Shaping an antibody against a MoaD/ThiS family protein

The starting design is an antibody Fv whose loops sit across two helical stretches, and a neighbouring loop and strand, of a MoaD/ThiS family protein from Ignisphaera. Nothing here is measured in the laboratory: every structure and every change in binding is a model's prediction.

Target sequence: MPKILLMGSLRNIFGCAEISLDETKEMSFTELIRKLCAKDKRFEQIFEPNGAPRPGYLVLVDQVDVRIFDDMSKILVKSESVITIIPVVHGG

Starting design: VH: EVQLVESGGGLVQPGGSLRLSCAASGFTISIYFIHWVRQAPGKGLEWVAGIDPGEGDTYYADSVKGRFTISADTSKNTAYLQMNSLRAEDTAVYYCARFGDPFIPGFAYWGQGTLVTVSS VL: DIQMTQSPSSLSASVGDRVTITCRASQFVDSVFLAWYQQKPGKAPKLLIYGADTLASGVPSRFSGSGSGTDFTLTISSLQPEDFATYYCQQFYNSRWTFGQGTKVEIK

In silico complex, binder last:
Amino acid sequence: MPKILLMGSLRNIFGCAEISLDETKEMSFTELIRKLCAKDKRFEQIFEPNGAPRPGYLVLVDQVDVRIFDDMSKILVKSESVITIIPVVHGG
Amino acid sequence: EVQLVESGGGLVQPGGSLRLSCAASGFTISIYFIHWVRQAPGKGLEWVAGIDPGEGDTYYADSVKGRFTISADTSKNTAYLQMNSLRAEDTAVYYCARFGDPFIPGFAYWGQGTLVTVSS
Amino acid sequence: DIQMTQSPSSLSASVGDRVTITCRASQFVDSVFLAWYQQKPGKAPKLLIYGADTLASGVPSRFSGSGSGTDFTLTISSLQPEDFATYYCQQFYNSRWTFGQGTKVEIK
Repeated sequence: MPKILLMGSLRNIFGCAEISLDETKEMSFTELIRKLCAKDKRFEQIFEPNGAPRPGYLVLVDQVDVRIFDDMSKILVKSESVITIIPVVHGG
Repeated sequence: EVQLVESGGGLVQPGGSLRLSCAASGFTISIYFIHWVRQAPGKGLEWVAGIDPGEGDTYYADSVKGRFTISADTSKNTAYLQMNSLRAEDTAVYYCARFGDPFIPGFAYWGQGTLVTVSS
Repeated sequence: DIQMTQSPSSLSASVGDRVTITCRASQFVDSVFLAWYQQKPGKAPKLLIYGADTLASGVPSRFSGSGSGTDFTLTISSLQPEDFATYYCQQFYNSRWTFGQGTKVEIK
């Protein structure tokens, strides 16, 4: 199952360190983020509607920053994939 | 199934100390925050403290900061609330609580509570 | 800290009545963290609503929540005898949780 690792202040916001996703199919990163935002409004503060991370967040899929891709819809999230979400500190 | 069981409540004099336990089962506490919420007799709910047992980060209400210490022993799947310098206004039923399963930002799991009475 | 003020503090209503309870925050609250709880005497609280408007599992559809910003509402569309309880709103801000003072619902 794919997994989301939450870092820093996000742990308090979500009340947990990690979320195991009950997904058996591979899907694009942007499709997954759309599903998460529909299920849980907390993800809307991390992601824009198109799936892009908002300013103040670093998002990795299998240790690769999603922003280095020209088209995030081409990033494949597999059943063993790990998504790491890291808030960037801005002084409060 | 997720269960939380509080213990350690009792009668204590003002200025005294008491340690509460929250034994968790059905989940690994290193993944989930554990919170303490108290309720004075005939009064409302008051959040007291929270802990990230995996990282050890702790959070406190102003009313208890400096007097109470929340901790966890992940090998025992148990969280603790050390209460020092107790006052009459600390008299309450103390609950431990956890967020619902992923995607539920609210306290869906509660223990049955343990009564702490601070009285001469 | 954000203060949460519930109105009314208590009410009496008949079975079948529509009951409305409000929760006002002292400043803007992220509705994602706005929750409602039901508590019966001698029991732990029960989560009714999270995210201001989402019913928790097993909660009857006569319960609904709404609101944003500073004003939030819990509605019971047709009060039942088992709804006799105290209701609390709750929010999260700056790593701290705050409950409203509670609204006691009594059946006439």

Numbering runs sequentially along each chain, following no antibody scheme. Binder residues are marked heavy or light, and all others are the target's.

Heavy CDR-H1 forms backbone hydrogen bonds with G15 and A17, while heavy D52 and heavy E55 in CDR-H2 form salt bridges with R11. CDR-H3 reaches toward I19, L36 and F43, and the light chain meets N12, I13, K41 and R42. Each round applies substitutions to the working design, the best so far, and is judged against it.

What happens with I to Y at heavy position 31 and D to S at light position 30? Heavy I31 rests against E18 and bonds to the A17 backbone, while light D30 grazes Q45. The variant ranks far worse. The model cannot place it reliably, so there are no new contacts to explain the loss.

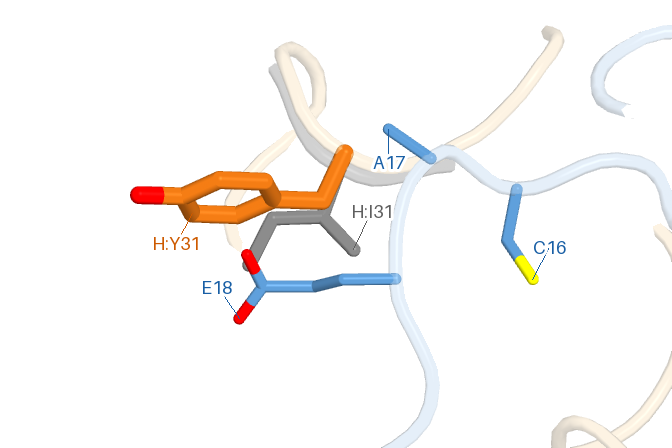
I to Y at heavy position 31 beside C16, A17 and E18, with the old side chain gray, the new one orange and target residues blue. Only one of the repeated predictions is pictured each time, with dashes for its possible hydrogen bonds; a bond that most other predictions lack is treated as absent in the text.

How about D to W at heavy position 52 with F to S at heavy position 103? The aspartate pairs with R11, and the phenylalanine nestles among I19, L36, K39, D40 and F43. This is a far poorer predicted binder, with no dependable placement. Losing a charge pair and a large nonpolar contact could each be costly.

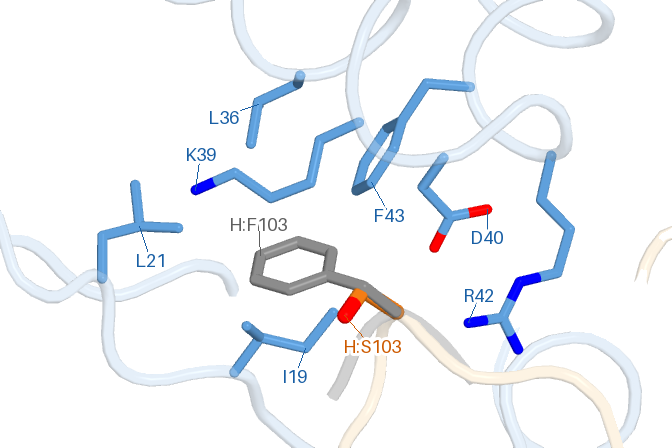
F to S at heavy position 103, overlaid on the earlier pose near I19, L36 and F43.

What follows from P to Q at heavy position 105 and V to D at light position 32? Both old residues lean on R42, and the valine also on K41. The pair is predicted to bind far worse, and its position on the target is uncertain. An acid near two basic residues looks attractive, but close packing may matter more here.

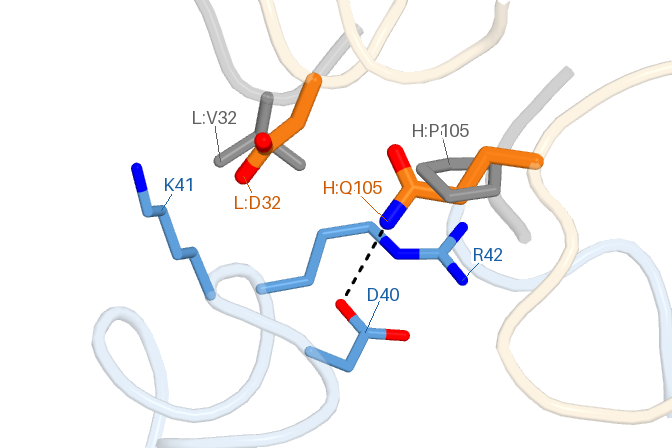
V to D at light position 32 and P to Q at heavy position 105, near K41 and R42.

What do F to V at heavy position 33 and Y to N at heavy position 59 do? The phenylalanine covers R11, N12 and G15, and the tyrosine lies against N12. The result ranks better and becomes the working design. Heavy V33 keeps the contact and backbone bond with G15, while heavy N59 only brushes N12. Both R11 salt bridges go, as heavy D52 hydrogen-bonds to N12 and the heavy P53 backbone to R11. Less bulk may let the loops settle, though neither substitution can be credited alone.

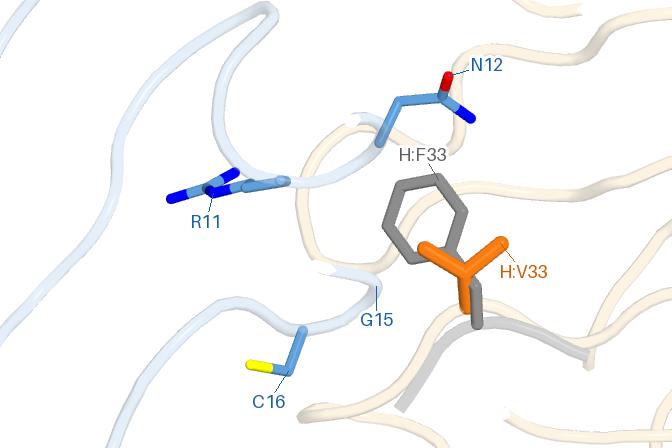
F to V at heavy position 33, near R11, N12 and G15.

And G to Q at heavy position 54, where the glycine hardly reaches R11? By the model, this design is less likely to bind. The glutamine hydrogen-bonds to R11 and heavy D52 regains its salt bridge, but the hydrogen bonds gained in the previous round vanish. The loop may need glycine's backbone freedom more than an added contact.

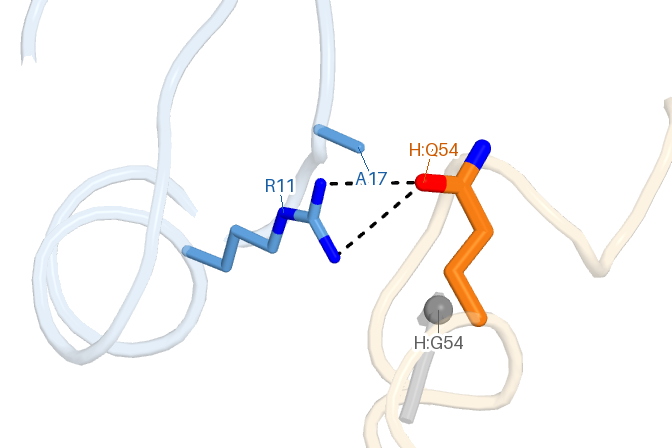
G to Q at heavy position 54, near R11 and A17.

What comes of V to Y at heavy position 33, F to E at heavy position 103 and P to W at heavy position 105? These residues meet G15, the patch around L36, and R42, respectively. The combination ranks far worse and yields no trustworthy structure. Burying a charge among nonpolar groups is a plausible penalty, as is crowding by the new rings.

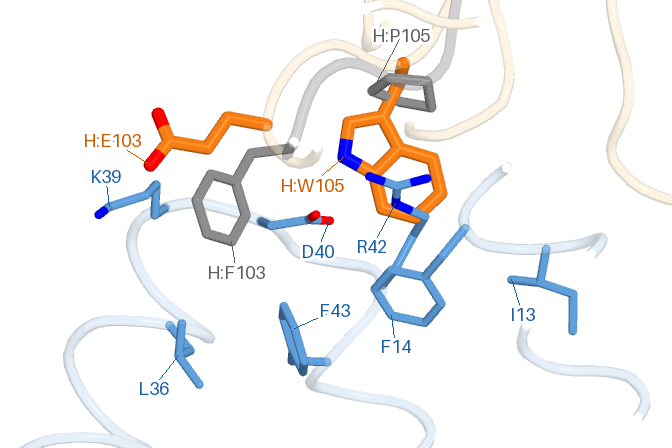
F to E at heavy position 103 and P to W at heavy position 105, overlaid on the earlier pose near L36, R42 and F43.

How does F to L at heavy position 99 fare, given that this CDR-H3 ring touches F14 and G15? It gives a better predicted binder and is carried forward. Leucine keeps only the G15 contact, and the heavy P53 hydrogen bond to R11 is lost. A smaller, flexible nonpolar side chain may simply fit more comfortably against this turn of the target.

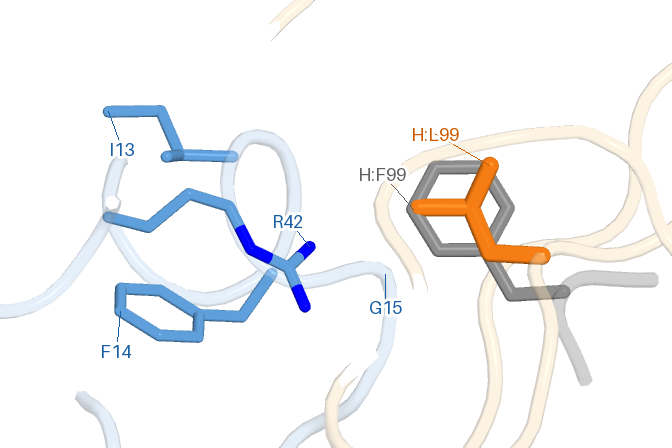
F to L at heavy position 99, near F14 and G15.

What about Y to T at heavy position 32, D to W at heavy position 52 and F to W at heavy position 103? The tyrosine rests on C16, the aspartate bonds to N12, and the phenylalanine fills the L36 patch. The variant is predicted to bind far worse, and the model finds no convincing arrangement. Either tryptophan may be too large, but the effects cannot be separated.

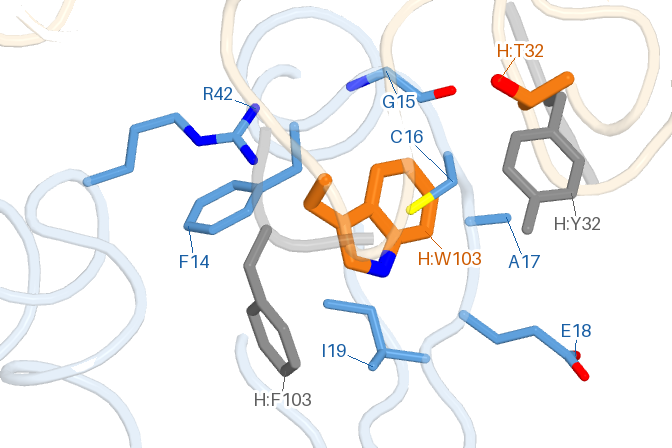
F to W at heavy position 103 and Y to T at heavy position 32, overlaid on the earlier pose near C16 and I19.

What if N to Y at heavy position 59 and L to F at heavy position 99 accompany F to H at light position 92? The asparagine skims N12, the leucine meets G15, and light F92 covers N12 and I13. This ranks far worse. The restored rings recover their N12 and F14 contacts, but the histidine scarcely reaches I13. Weaker nonpolar cover there probably adds to the cost of giving up leucine.

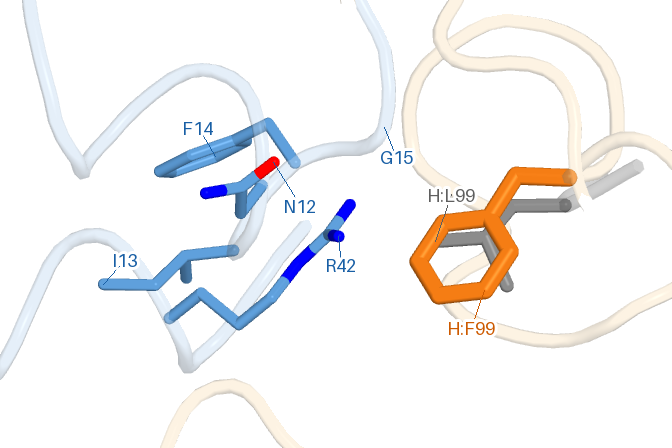
L to F at heavy position 99, near N12, I13, F14 and G15.

Where do V to F at heavy position 33, P to G at heavy position 102 and V to L at light position 32 lead? The heavy residues touch G15 and I19 respectively, and the light one K41 and R42. The model finds binding far less likely. Heavy F33 spreads over R11 and G15 through A17, light L32 keeps the valine's partners, and heavy G102 trades I19 for a backbone hydrogen bond to R42. Losing proline's stiffness, or restoring the ring's bulk, may outweigh the added contacts.

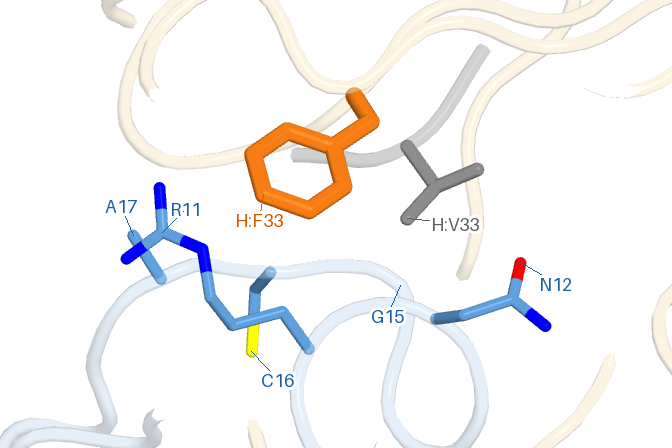
V to F at heavy position 33, near R11, G15, C16 and A17.

What is the effect of L to F at heavy position 99 with D to N at heavy position 101? The leucine sits on G15, while the aspartate has no lasting target contact. Together they make a far poorer predicted binder. Heavy F99 regains F14 and heavy N101 stays off the target, but heavy F103 loses F43. A shift in the shape of CDR-H3 could be responsible.

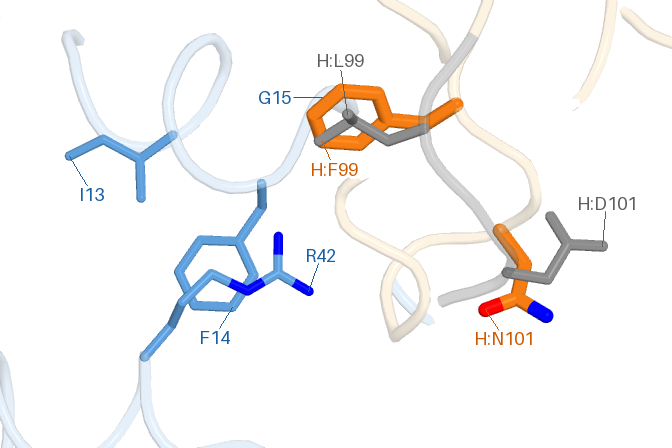
L to F at heavy position 99 and D to N at heavy position 101, with F14, G15 and R42.

How does F to M at heavy position 103 compare, replacing the ring amid I19, L36, K39, D40 and F43? It is predicted to bind worse. Methionine retains only D40 and F43. As the sole substitution, it suggests that being nonpolar is not enough, and that this patch prefers a broad, flat ring.

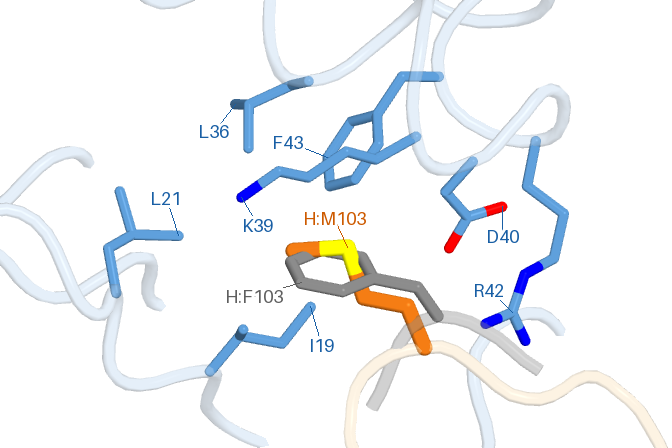
F to M at heavy position 103, near I19, L36, K39, D40 and F43.

What happens when I to L at heavy position 31 joins L to F at heavy position 99? The first site meets A17 and E18, the second G15. The design ranks worse. Heavy L31 preserves the isoleucine's contacts, heavy F99 adds F14, and the R11 salt bridges return as heavy D52 leaves N12. The phenylalanine is the likelier cause, since leucine outranks it when compared alone.

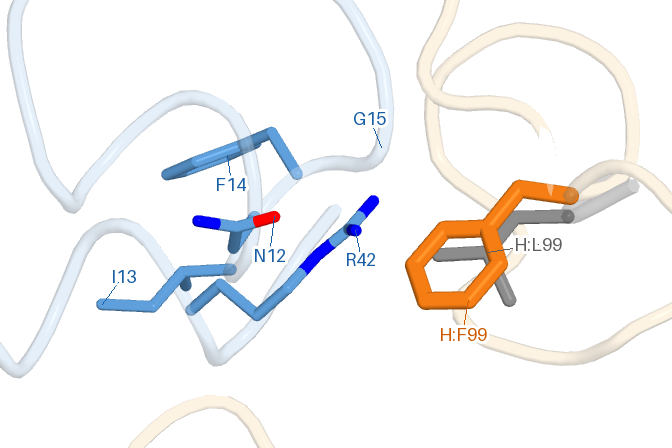
L to F at heavy position 99, with I13, F14, G15 and R42.

What of F to Y at light position 33 and F to N at light position 92? Both rings touch I13, the first also R42 and the second N12. Predicted binding is far worse. Light Y33 keeps its contacts and adds a hydrogen bond to Q45, but light N92 no longer holds the target. As with histidine earlier, replacing light F92 with a smaller polar residue seems the main cost, though neither round isolates it.

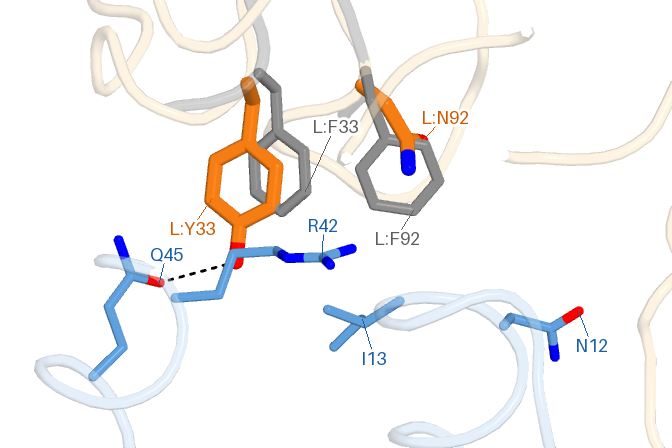
F to Y at light position 33 and F to N at light position 92, near N12, I13, R42 and Q45.

How do I to L at heavy position 31, Y to H at heavy position 32 and N to Y at heavy position 59 combine? The isoleucine meets A17 and E18, the tyrosine C16, and the asparagine just reaches N12. By the model, the variant is more likely to bind, and it becomes the working design. Heavy L31 adds packing against A17 and heavy Y59 rests on N12, while heavy H32 only grazes G15 and C16. Heavy D52 switches from N12 to a salt bridge with R11, and heavy E55 hydrogen-bonds to the G8 backbone. These gains probably outweigh the lighter touch on C16, but the credit cannot be divided.

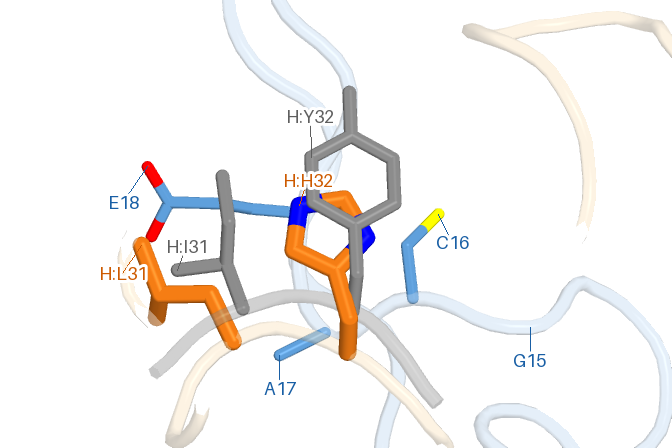
I to L at heavy position 31 and Y to H at heavy position 32, beside G15 through E18.

What does G to S at heavy position 54 do, where the glycine lies at the edge of R11? The result is a poorer predicted binder. Serine hydrogen-bonds to R11, but heavy D52 loses its salt bridge, heavy E55 its bond to G8, and heavy L31 its packing against A17. As with glutamine, a side chain here appears to disturb more than it adds.

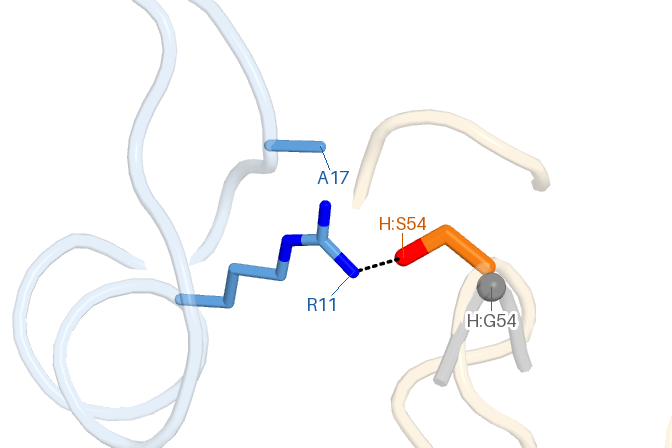
G to S at heavy position 54, near R11 and A17.

And G to A at heavy position 54 with L to P at heavy position 99, at sites that skim R11 and rest on G15? This variant ranks far worse. Both new residues keep those contacts, and light F92 regains N12, but the A17 packing and G8 bond disappear. The contacts hardly explain so large a drop; proline may distort the base of CDR-H3.

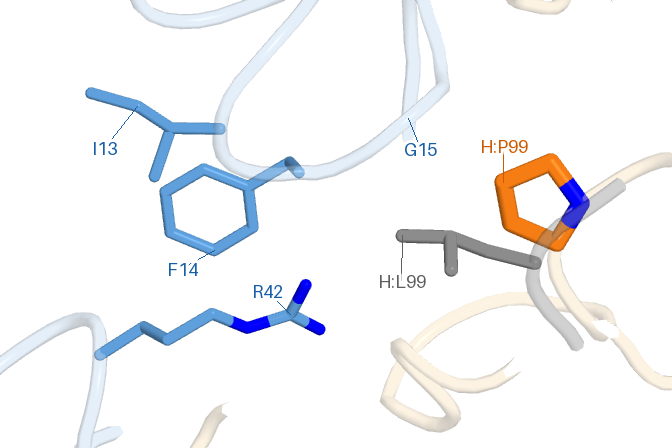
L to P at heavy position 99, near F14 and G15.

What results from D to Q at heavy position 52, whose aspartate forms a salt bridge with R11? The design is predicted to bind worse. Glutamine still lies against R11 and bonds to the G8 backbone, while heavy E55 loses its own G8 bond and its packing against R11. A longer, neutral side chain probably both sacrifices the charge pair and displaces its neighbour.

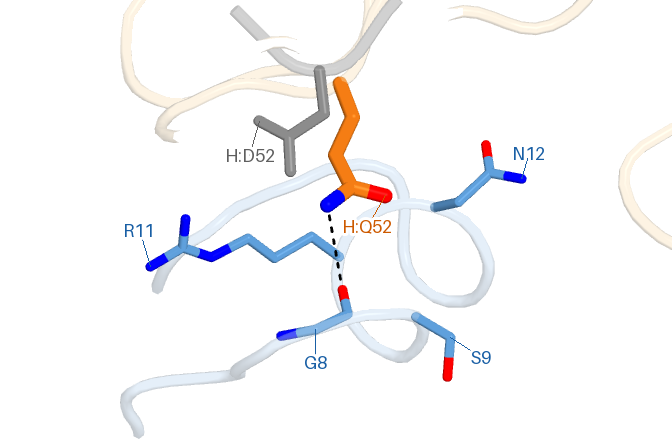
D to Q at heavy position 52, near G8, S9, R11 and N12.

The best design overall carries I to L at position 31, Y to H at position 32, F to V at position 33 and F to L at position 99, all in the heavy chain, with heavy position 59 back at tyrosine. It is a far better predicted binder than the start, and its interface is modelled with confidence.

Final design: VH: EVQLVESGGGLVQPGGSLRLSCAASGFTISLHVIHWVRQAPGKGLEWVAGIDPGEGDTYYADSVKGRFTISADTSKNTAYLQMNSLRAEDTAVYYCARLGDPFIPGFAYWGQGTLVTVSS VL: DIQMTQSPSSLSASVGDRVTITCRASQFVDSVFLAWYQQKPGKAPKLLIYGADTLASGVPSRFSGSGSGTDFTLTISSLQPEDFATYYCQQFYNSRWTFGQGTKVEIK

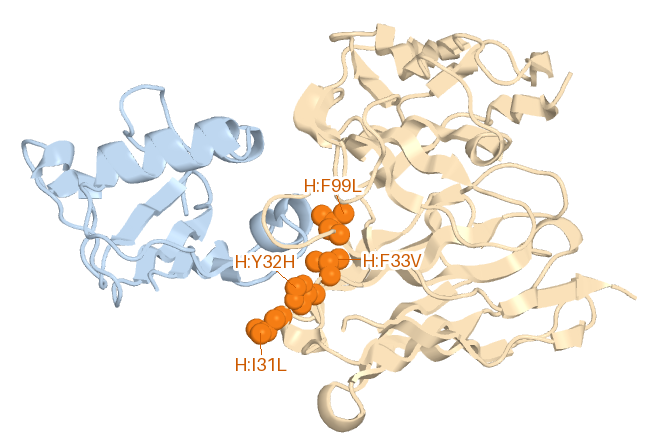
The whole final complex, with the target pale blue, the binder pale orange and side chains that differ from the start as orange spheres.

The predictions favor a binder that sets phenylalanine at heavy position 103 against I19, L36 and F43, and leucine at heavy position 99 against G15. Near R11 they favor aspartate at heavy position 52 and glycine at heavy position 54. Single substitutions support all four choices, while the pairing of heavy E55 with R11 rests on the modelled contacts alone.

With less certainty, because these positions change only in combination, they favor heavy L31 and a compact heavy V33 holding backbone bonds to A17 and G15, light F92 and light F33 covering I13, heavy P102 on I19, and heavy P105 and light V32 against R42. They argue against polar replacements at the nonpolar contacts of heavy position 103 and light position 92, against tryptophan where it is tried, and against phenylalanine or proline at heavy position 99. On this target, an extra contact is not enough to improve predicted binding, especially when it unsettles those around it.